# Design review of a nanobody against a non-histone chromosomal MC1 family protein

The target is a non-histone chromosomal MC1 family protein.

Target sequence: MVREDGKRNFALREEDGSEPSEFSGNMPRQAALKAARTLEPAPSEEEAERTTIRLREKGTEKVHEYEGWAWNDDAPEVDEADDEFWLNDLESITKANVSKQGIEYLDEE

Starting nanobody, numbered sequentially along the chain: QLQLVESGGGLVQAGGSMRLSCAASRNIISYVIGWHRQAPGKQRELVAKIENTRTDYADSVKGRFTISRDNTKNTVYLQMNSLKVEDTAVYYCAALDLDTYTSYWGQGTQVTVSS

Here is the predicted structure of the unmutated complex.
């Protein structure tokens, strides 16, 4: 279930077993970071609460489990000659981090 | 890569309303999405952004413009109410990837507000 560009797709798995969102990445951690950035950000990393993030690798029963947390931080400054970056127009962005907790498999019975 | 296509621009009388759409070629839930505009002879300015559920607006459009998105359609909207002649500009949709800090831009749609 690998995309043409080599990235993999992961379904965000909620406690009720629903999978409302998908995230992509070369590795599960990249998808977990994207999922963590959708959390409600705290005012700082120190205040951010850890939230369980479960990502099922699409096409498999393999679920990667992370703790994720998000916070508001200053946007980094970029070279103003680089027209591809409007980042300098933002005062803050959501940053996130994750910590791998393990792997779970969804078994058939 | 991610492609963005704006639509909905055109001519409108001052005091009127207009809704712009920005259709994305793939899921945009993890991007910061912004509407920018560039009036003749001016620098491009960010007028509205949406990041997850958080929205923010330039002072010049607060209370008149609303950014929203429909993730099931990979589309972001800009509802513009109480339009003024000074809102005349080319409006651009942009997406910022926070992993790589790469920006993707649409080609723009003209909005012209006549008095």
């Amino acid at each position: 279930m690998v995309r043409e560009d080599g990235k993999r797709n992961f379904a965000l798995r909620e406690e009720d077993g629903s999978e409302p969102s998908e995230f992509s990445g070369n590795m599960p951690r990249q998808a977990a970071l994207k999922a963590a950035r959708t959390l409600e950000p705290a005012p700082s990393e120190e205040e951010a609460e850890r939230t369980t993030i479960r990502l099922r690798e699409k096409g498999t029963e393999k679920v990667h489990e992370y703790e994720g947390w998000a916070w508001n931080d200053d946007a980094p400054e970029v070279d103003e000659a680089d027209d591809e970056f409007w980042l300098n127009d933002l005062e803050s962005i959501t940053k996130a981090n994750v910590s791998k907790q393990g792997i779970e498999y969804l078994d058939e019975e | 890569q991610l492609q963005l296509v704006e639509s909905g621009g055109g001519l409108v009388q001052a005091g009127g309303s207009m809704r712009l759409s920005c259709a994305a070629s793939r899921n945009i839930i993890s991007y910061v999405i912004g509407w920018h505009r560039q009036a003749p002879g001016k620098q491009r300015e960010l007028v509205a952004k949406i990041e997850n559920t958080r929205t923010d607006y330039a002072d010049s459009v607060k209370g008149r413009f609303t950014i929203s998105r429909d993730n099931t359609k990979n589309t972001v909207y800009l509802q513009m109410n109480s339009l003024k002649v000074e809102d005349t500009a080319v409006y651009y949709c942009a997406a910022l990837d926070l992993d790589t800090y790469t920006s993707y831009w649409g080609q723009g749609t003209q909005v012209t507000v006549s008095s």

All structures and outcomes here are computed predictions, and none is an experimental measurement.

## R26D and L98F

In the starting binder, R26 of CDR1 lies near the like-charged target R3, and L98 of CDR3 rests against target R37 and I93. Together, the R26D and L98F mutations are predicted to leave affinity about unchanged.

D26 forms a salt bridge with target R3 and a hydrogen bond to target S24, while F98 keeps the leucine's partners. Binder W105 loses contact with target W86, which may offset the better charge pairing. The starting design remains the parent sequence.

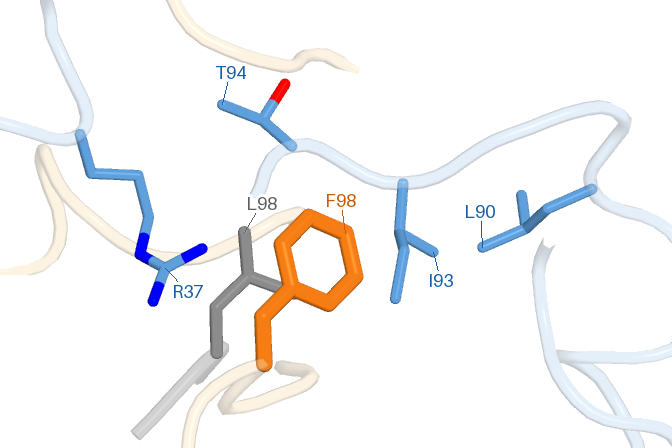
L98F is shown with the old side chain in gray, the new one in orange, and target R37, L90, I93 and T94 in blue. Throughout, dashed lines are the polar contacts of just the one model drawn; the text follows the consensus of the predictions, so the two can differ.

## R54S and D99A

R54 in CDR2 hydrogen-bonds to target N72 and T94, and D99 in CDR3 forms a salt bridge with target R37. The R54S/D99A variant of the binder loses predicted affinity and is set aside.

It cannot be placed reliably on the target. Both replacements are probably too short to maintain the original polar links, but their separate effects are unknown.

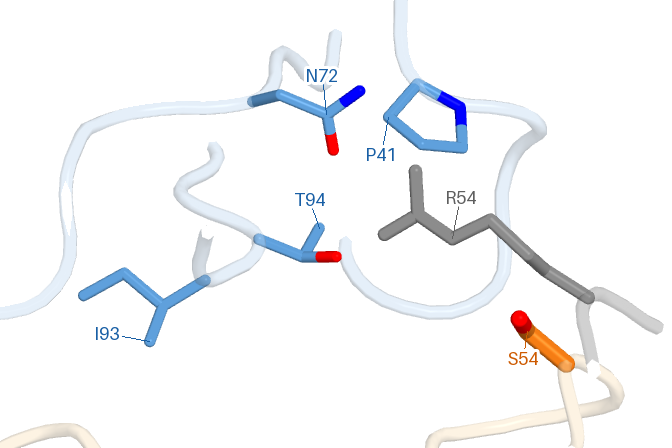
R54S is shown with target P41, N72, I93 and T94.

## I33P

I33 in CDR1 only grazes target W86. The I33P variant's modelled binding falls short of the parent sequence's, and the mutation is dropped.

No dependable bound structure emerges. Since I33 offers little direct contact, the likely cost is to the nanobody's own fold, where proline restricts the backbone and removes a hydrogen-bond donor.

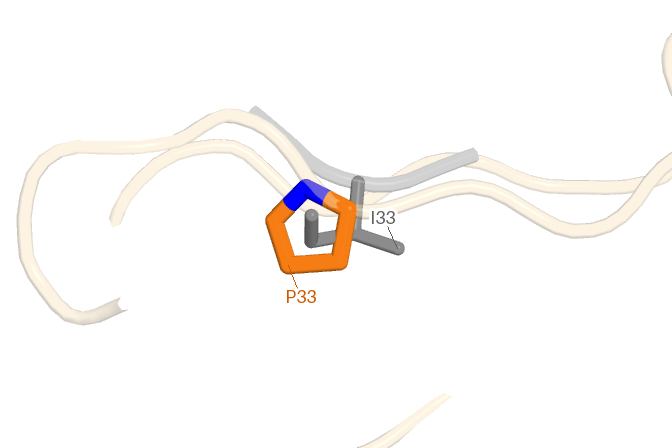
I33P is shown with no target residue near enough to draw.

## I33L and S103M

Binder I33 has marginal contact with target W86, whereas S103 in CDR3 hydrogen-bonds to that tryptophan and touches target E84. The I33L and S103M mutations together compromise predicted affinity, and neither is kept.

The binding geometry is uncertain. Methionine lacks serine's hydroxyl and needs more room, and leucine may disturb packing within the binder, so either could be responsible.

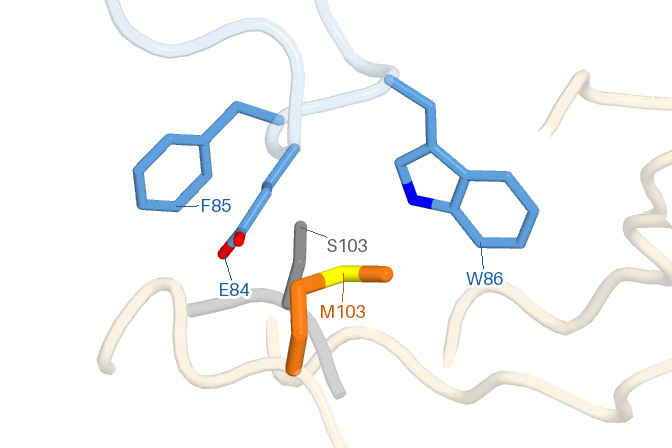
S103M is shown beside target E84, F85 and W86.

## I29L

I29 in CDR1 lies against target F23. The I29L variant's predicted binding parallels that of the parent sequence, which stays in place.

L29 still meets target F23, as suits an exchange of similar hydrophobic side chains. Hydrogen bonds appear elsewhere, including one from binder N27 to the backbone of target E22, without a net benefit.

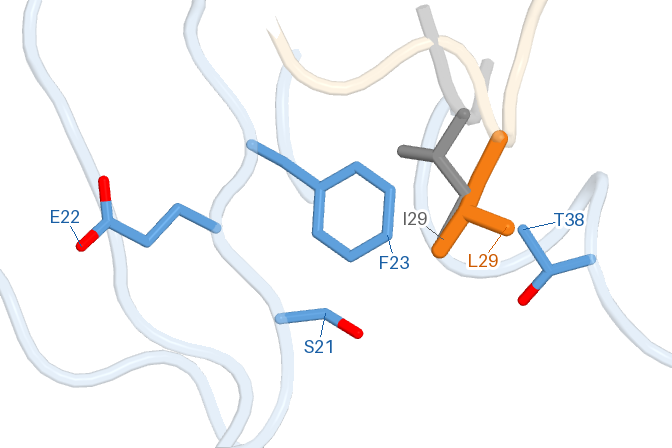
I29L is shown with target S21, E22, F23 and T38.

## L96H

L96 in CDR3 is one of several binder residues surrounding target W86. The L96H mutation is predicted to weaken affinity for the target, so leucine stays.

The new contacts cannot be assigned with confidence. A polar imidazole is plausibly a poorer partner than leucine for this largely nonpolar patch.

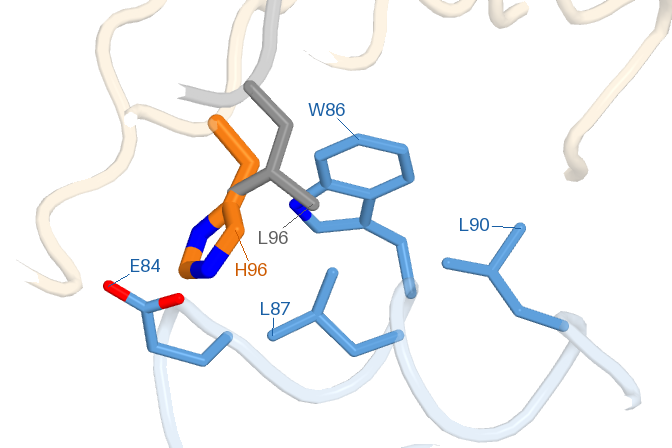
L96H is shown with target E84, W86, L87 and L90.

## E51D and D99W

E51 in CDR2 touches and hydrogen-bonds to target T94, while binder D99 pairs with target R37. The E51D/D99W variant of the binder gains predicted affinity and becomes the parent sequence.

D51 keeps the hydrogen bonds to target T94, adds contact with I93 and takes over the salt bridge to R37. W99 lies along the target helix at Q30, L33, K34 and R37. The shorter acid seems to satisfy R37 from CDR2, freeing position 99 to cover the helix, although this variant does not separate the two mutations.

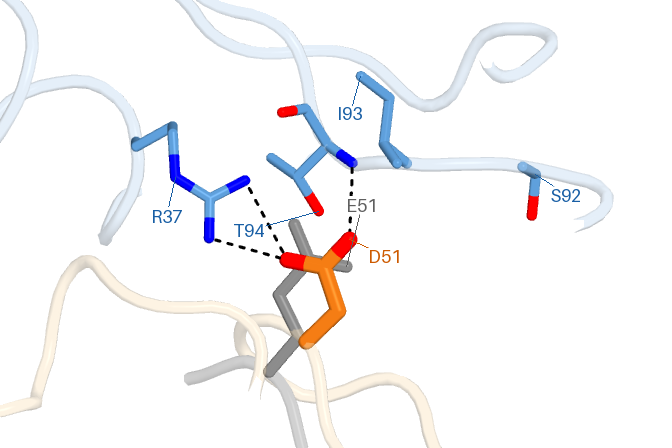
E51D is shown with target R37, S92, I93 and T94.

## V32L

V32 in CDR1 sits directly against target W86. The V32L variant's computed binding underperforms the parent sequence by a wide margin, and valine is retained.

There is no trustworthy model of this complex. So large a loss from so modest a change suggests a tight fit around the tryptophan, with no room for a longer, differently branched side chain.

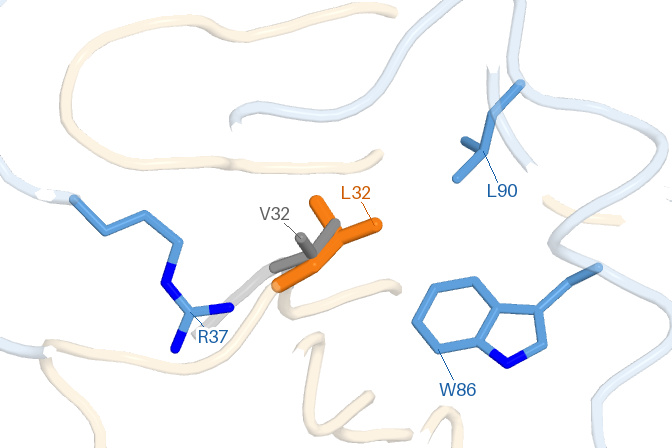
V32L is shown with target R37, W86 and L90.

## S30E

S30 in CDR1 touches target K34 and hydrogen-bonds through its backbone to target R37. The S30E mutation has little effect on predicted affinity and is not carried forward.

E30 keeps both contacts and adds a salt bridge to target K34. That pairing may only just repay the cost of drawing the two charges away from water.

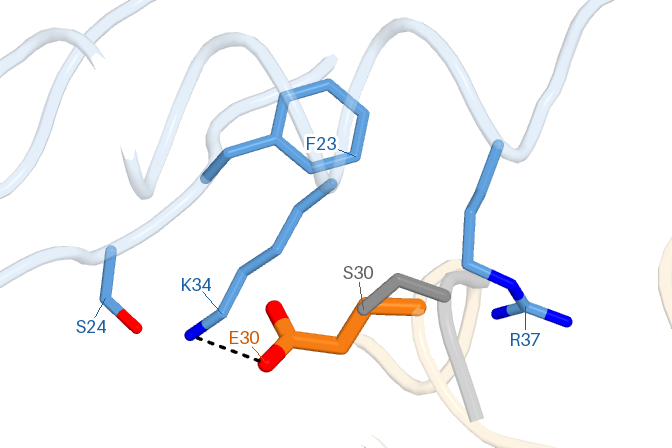
S30E is shown with target F23, S24, K34 and R37.

## K49V

K49 in CDR2 leans on target L90. The K49V variant of the binder is predicted to gain affinity, and it becomes the parent sequence.

V49 contacts both W86 and L90 of the target, and binder R54 picks up contact with target S92, including a hydrogen bond to its backbone. A compact nonpolar side chain probably suits this hydrophobic patch because it adds packing without burying a charge.

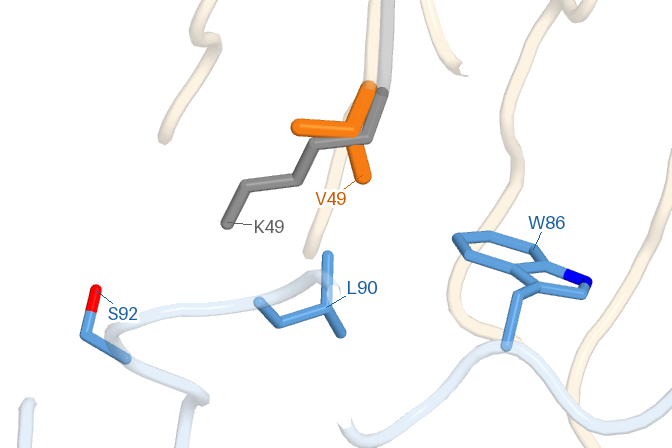
K49V is shown with target W86, L90 and S92.

## I29R

Binder I29 now touches both F23 and T38 of the target. The I29R variant's modelled binding is on a par with the parent sequence, which is unchanged.

R29 keeps target T38 but loses F23. Together with the leucine result, this suggests a permissive position whose contact with the aromatic ring is dispensable.

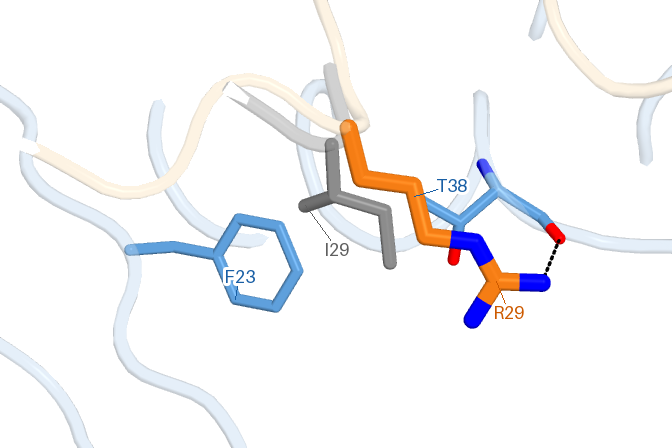
I29R is shown with target F23 and T38.

## Y31D

Y31 in CDR1 makes only glancing contact with target R37. The Y31D mutation boosts predicted affinity for the target and joins the parent sequence.

D31 is just as marginal a partner for target R37, so direct contacts do not explain the gain. Binder R26 no longer lies close to target R3, and the added negative charge may suit the basic target helix at longer range.

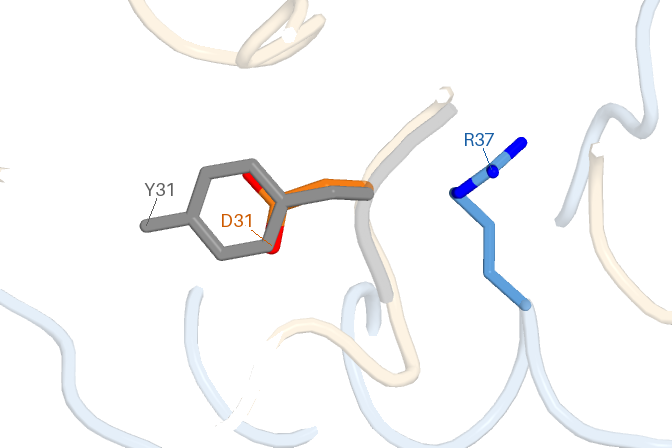
Y31D is shown with target R37.

## Y101H

Y101 in CDR3 now rests on target V78 and F85. The Y101H variant of the binder keeps its predicted affinity, but is not adopted.

The smaller ring holds on to target F85 and gives up V78, which implies that the latter contact contributes little.

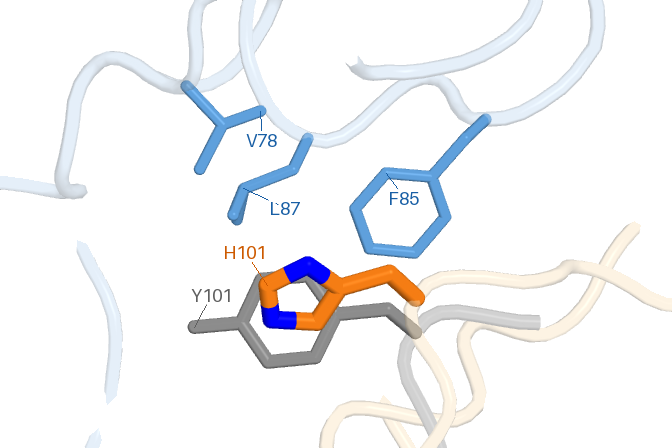
Y101H is shown with target V78, F85 and L87.

## W99D

Binder W99 covers target L33 and K34, and W99D restores the starting residue. This variant's predicted binding roughly matches that of the parent sequence, which keeps W99.

D99 touches target K34 and does not recover its salt bridge with R37. The tryptophan therefore looks dispensable in this background, pointing indirectly to E51D as the more useful half of the earlier pair.

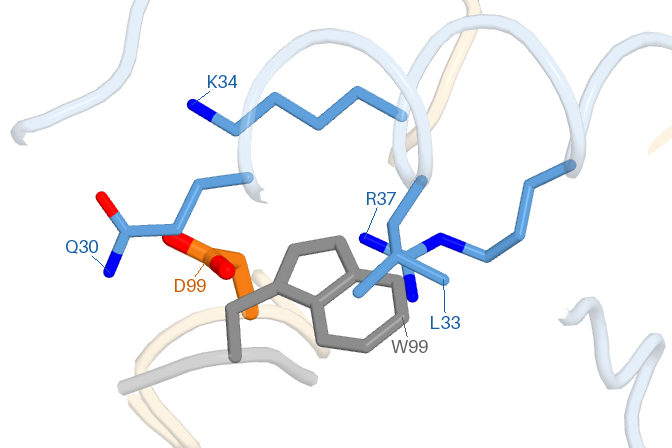
W99D is shown with target Q30, L33, K34 and R37.

## N27R and W99Q

N27 in CDR1 hydrogen-bonds to the backbone of target E22, and binder W99 lies over target L33 and K34. The N27R and W99Q mutations together reduce predicted affinity and are discarded.

R27 scarcely reaches target E22, while Q99 touches target Q30 and K34 and hydrogen-bonds to the Q30 backbone. Binder I29 loses target F23, and binder L98 loses target R37. Because position 99 accepts both tryptophan and aspartate, N27R is a reasonable suspect, but it is not tested alone.

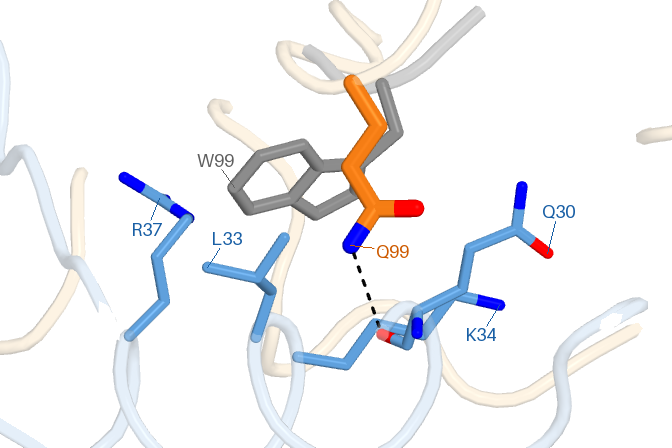
W99Q is shown with target Q30, L33, K34 and R37.

## L96Y and T102F

In CDR3, L96 nestles against target F85, W86 and L87, while T102 just brushes F85. The L96Y/T102F variant of the binder is expected to keep about the same affinity, and the parent sequence stands.

Y96 contacts target E84, W86, L87 and I93, and F102 hardly engages. New binder contacts with target D83 and E84 may be balanced by those lost at D89 and S92. Tyrosine's broader nonpolar face might explain why it is tolerated where histidine is not, though the backgrounds differ.

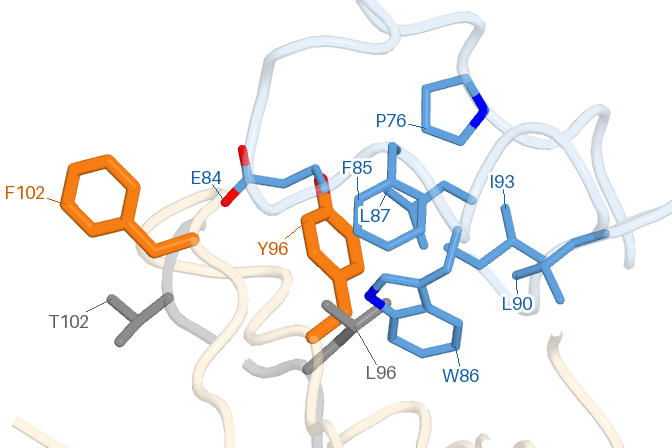
L96Y and T102F are shown with target residues including E84, F85, W86, L87 and I93.

## Y31D, K49V, E51D and D99W combined

The best design overall carries these four mutations: QLQLVESGGGLVQAGGSMRLSCAASRNIISDVIGWHRQAPGKQRELVAVIDNTRTDYADSVKGRFTISRDNTKNTVYLQMNSLKVEDTAVYYCAALDLWTYTSYWGQGTQVTVSS

Its predicted binding is far better than that of the starting nanobody, and its interface is modelled with moderate confidence.

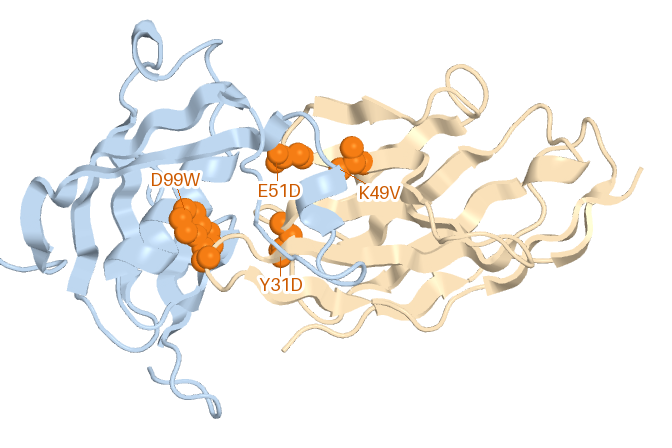
The whole final complex is shown with the target in pale blue, the binder in pale orange and the mutated side chains as orange spheres.

## What this target wants from a binder

The predictions favor a close-fitting, mostly nonpolar pocket for target W86, formed by binder V32, H36, L46, V49, A94, L96 and W105. Valine is preferred to leucine at position 32 and to lysine at 49. Position 96 suits leucine and, at least alongside T102F, tyrosine.

They also favor a polar anchor in CDR2. A short acid at binder position 51 links target R37 and T94, while binder N52 hydrogen-bonds to the target backbone and binder R54 reaches target N72, S92 and T94. In CDR1, aspartate is preferred to tyrosine at position 31. Binder positions 29, 30, 99 and 101 allow some variety, and variants with extra salt bridges to target R3 or K34 bring no clear gain.

The change most strongly disfavored is V32L, which adds bulk beside target W86. The predictions also argue against proline at binder position 33 and histidine at 96, and against the pairs R54S/D99A, I33L/S103M and N27R/W99Q, whose individual costs remain unresolved.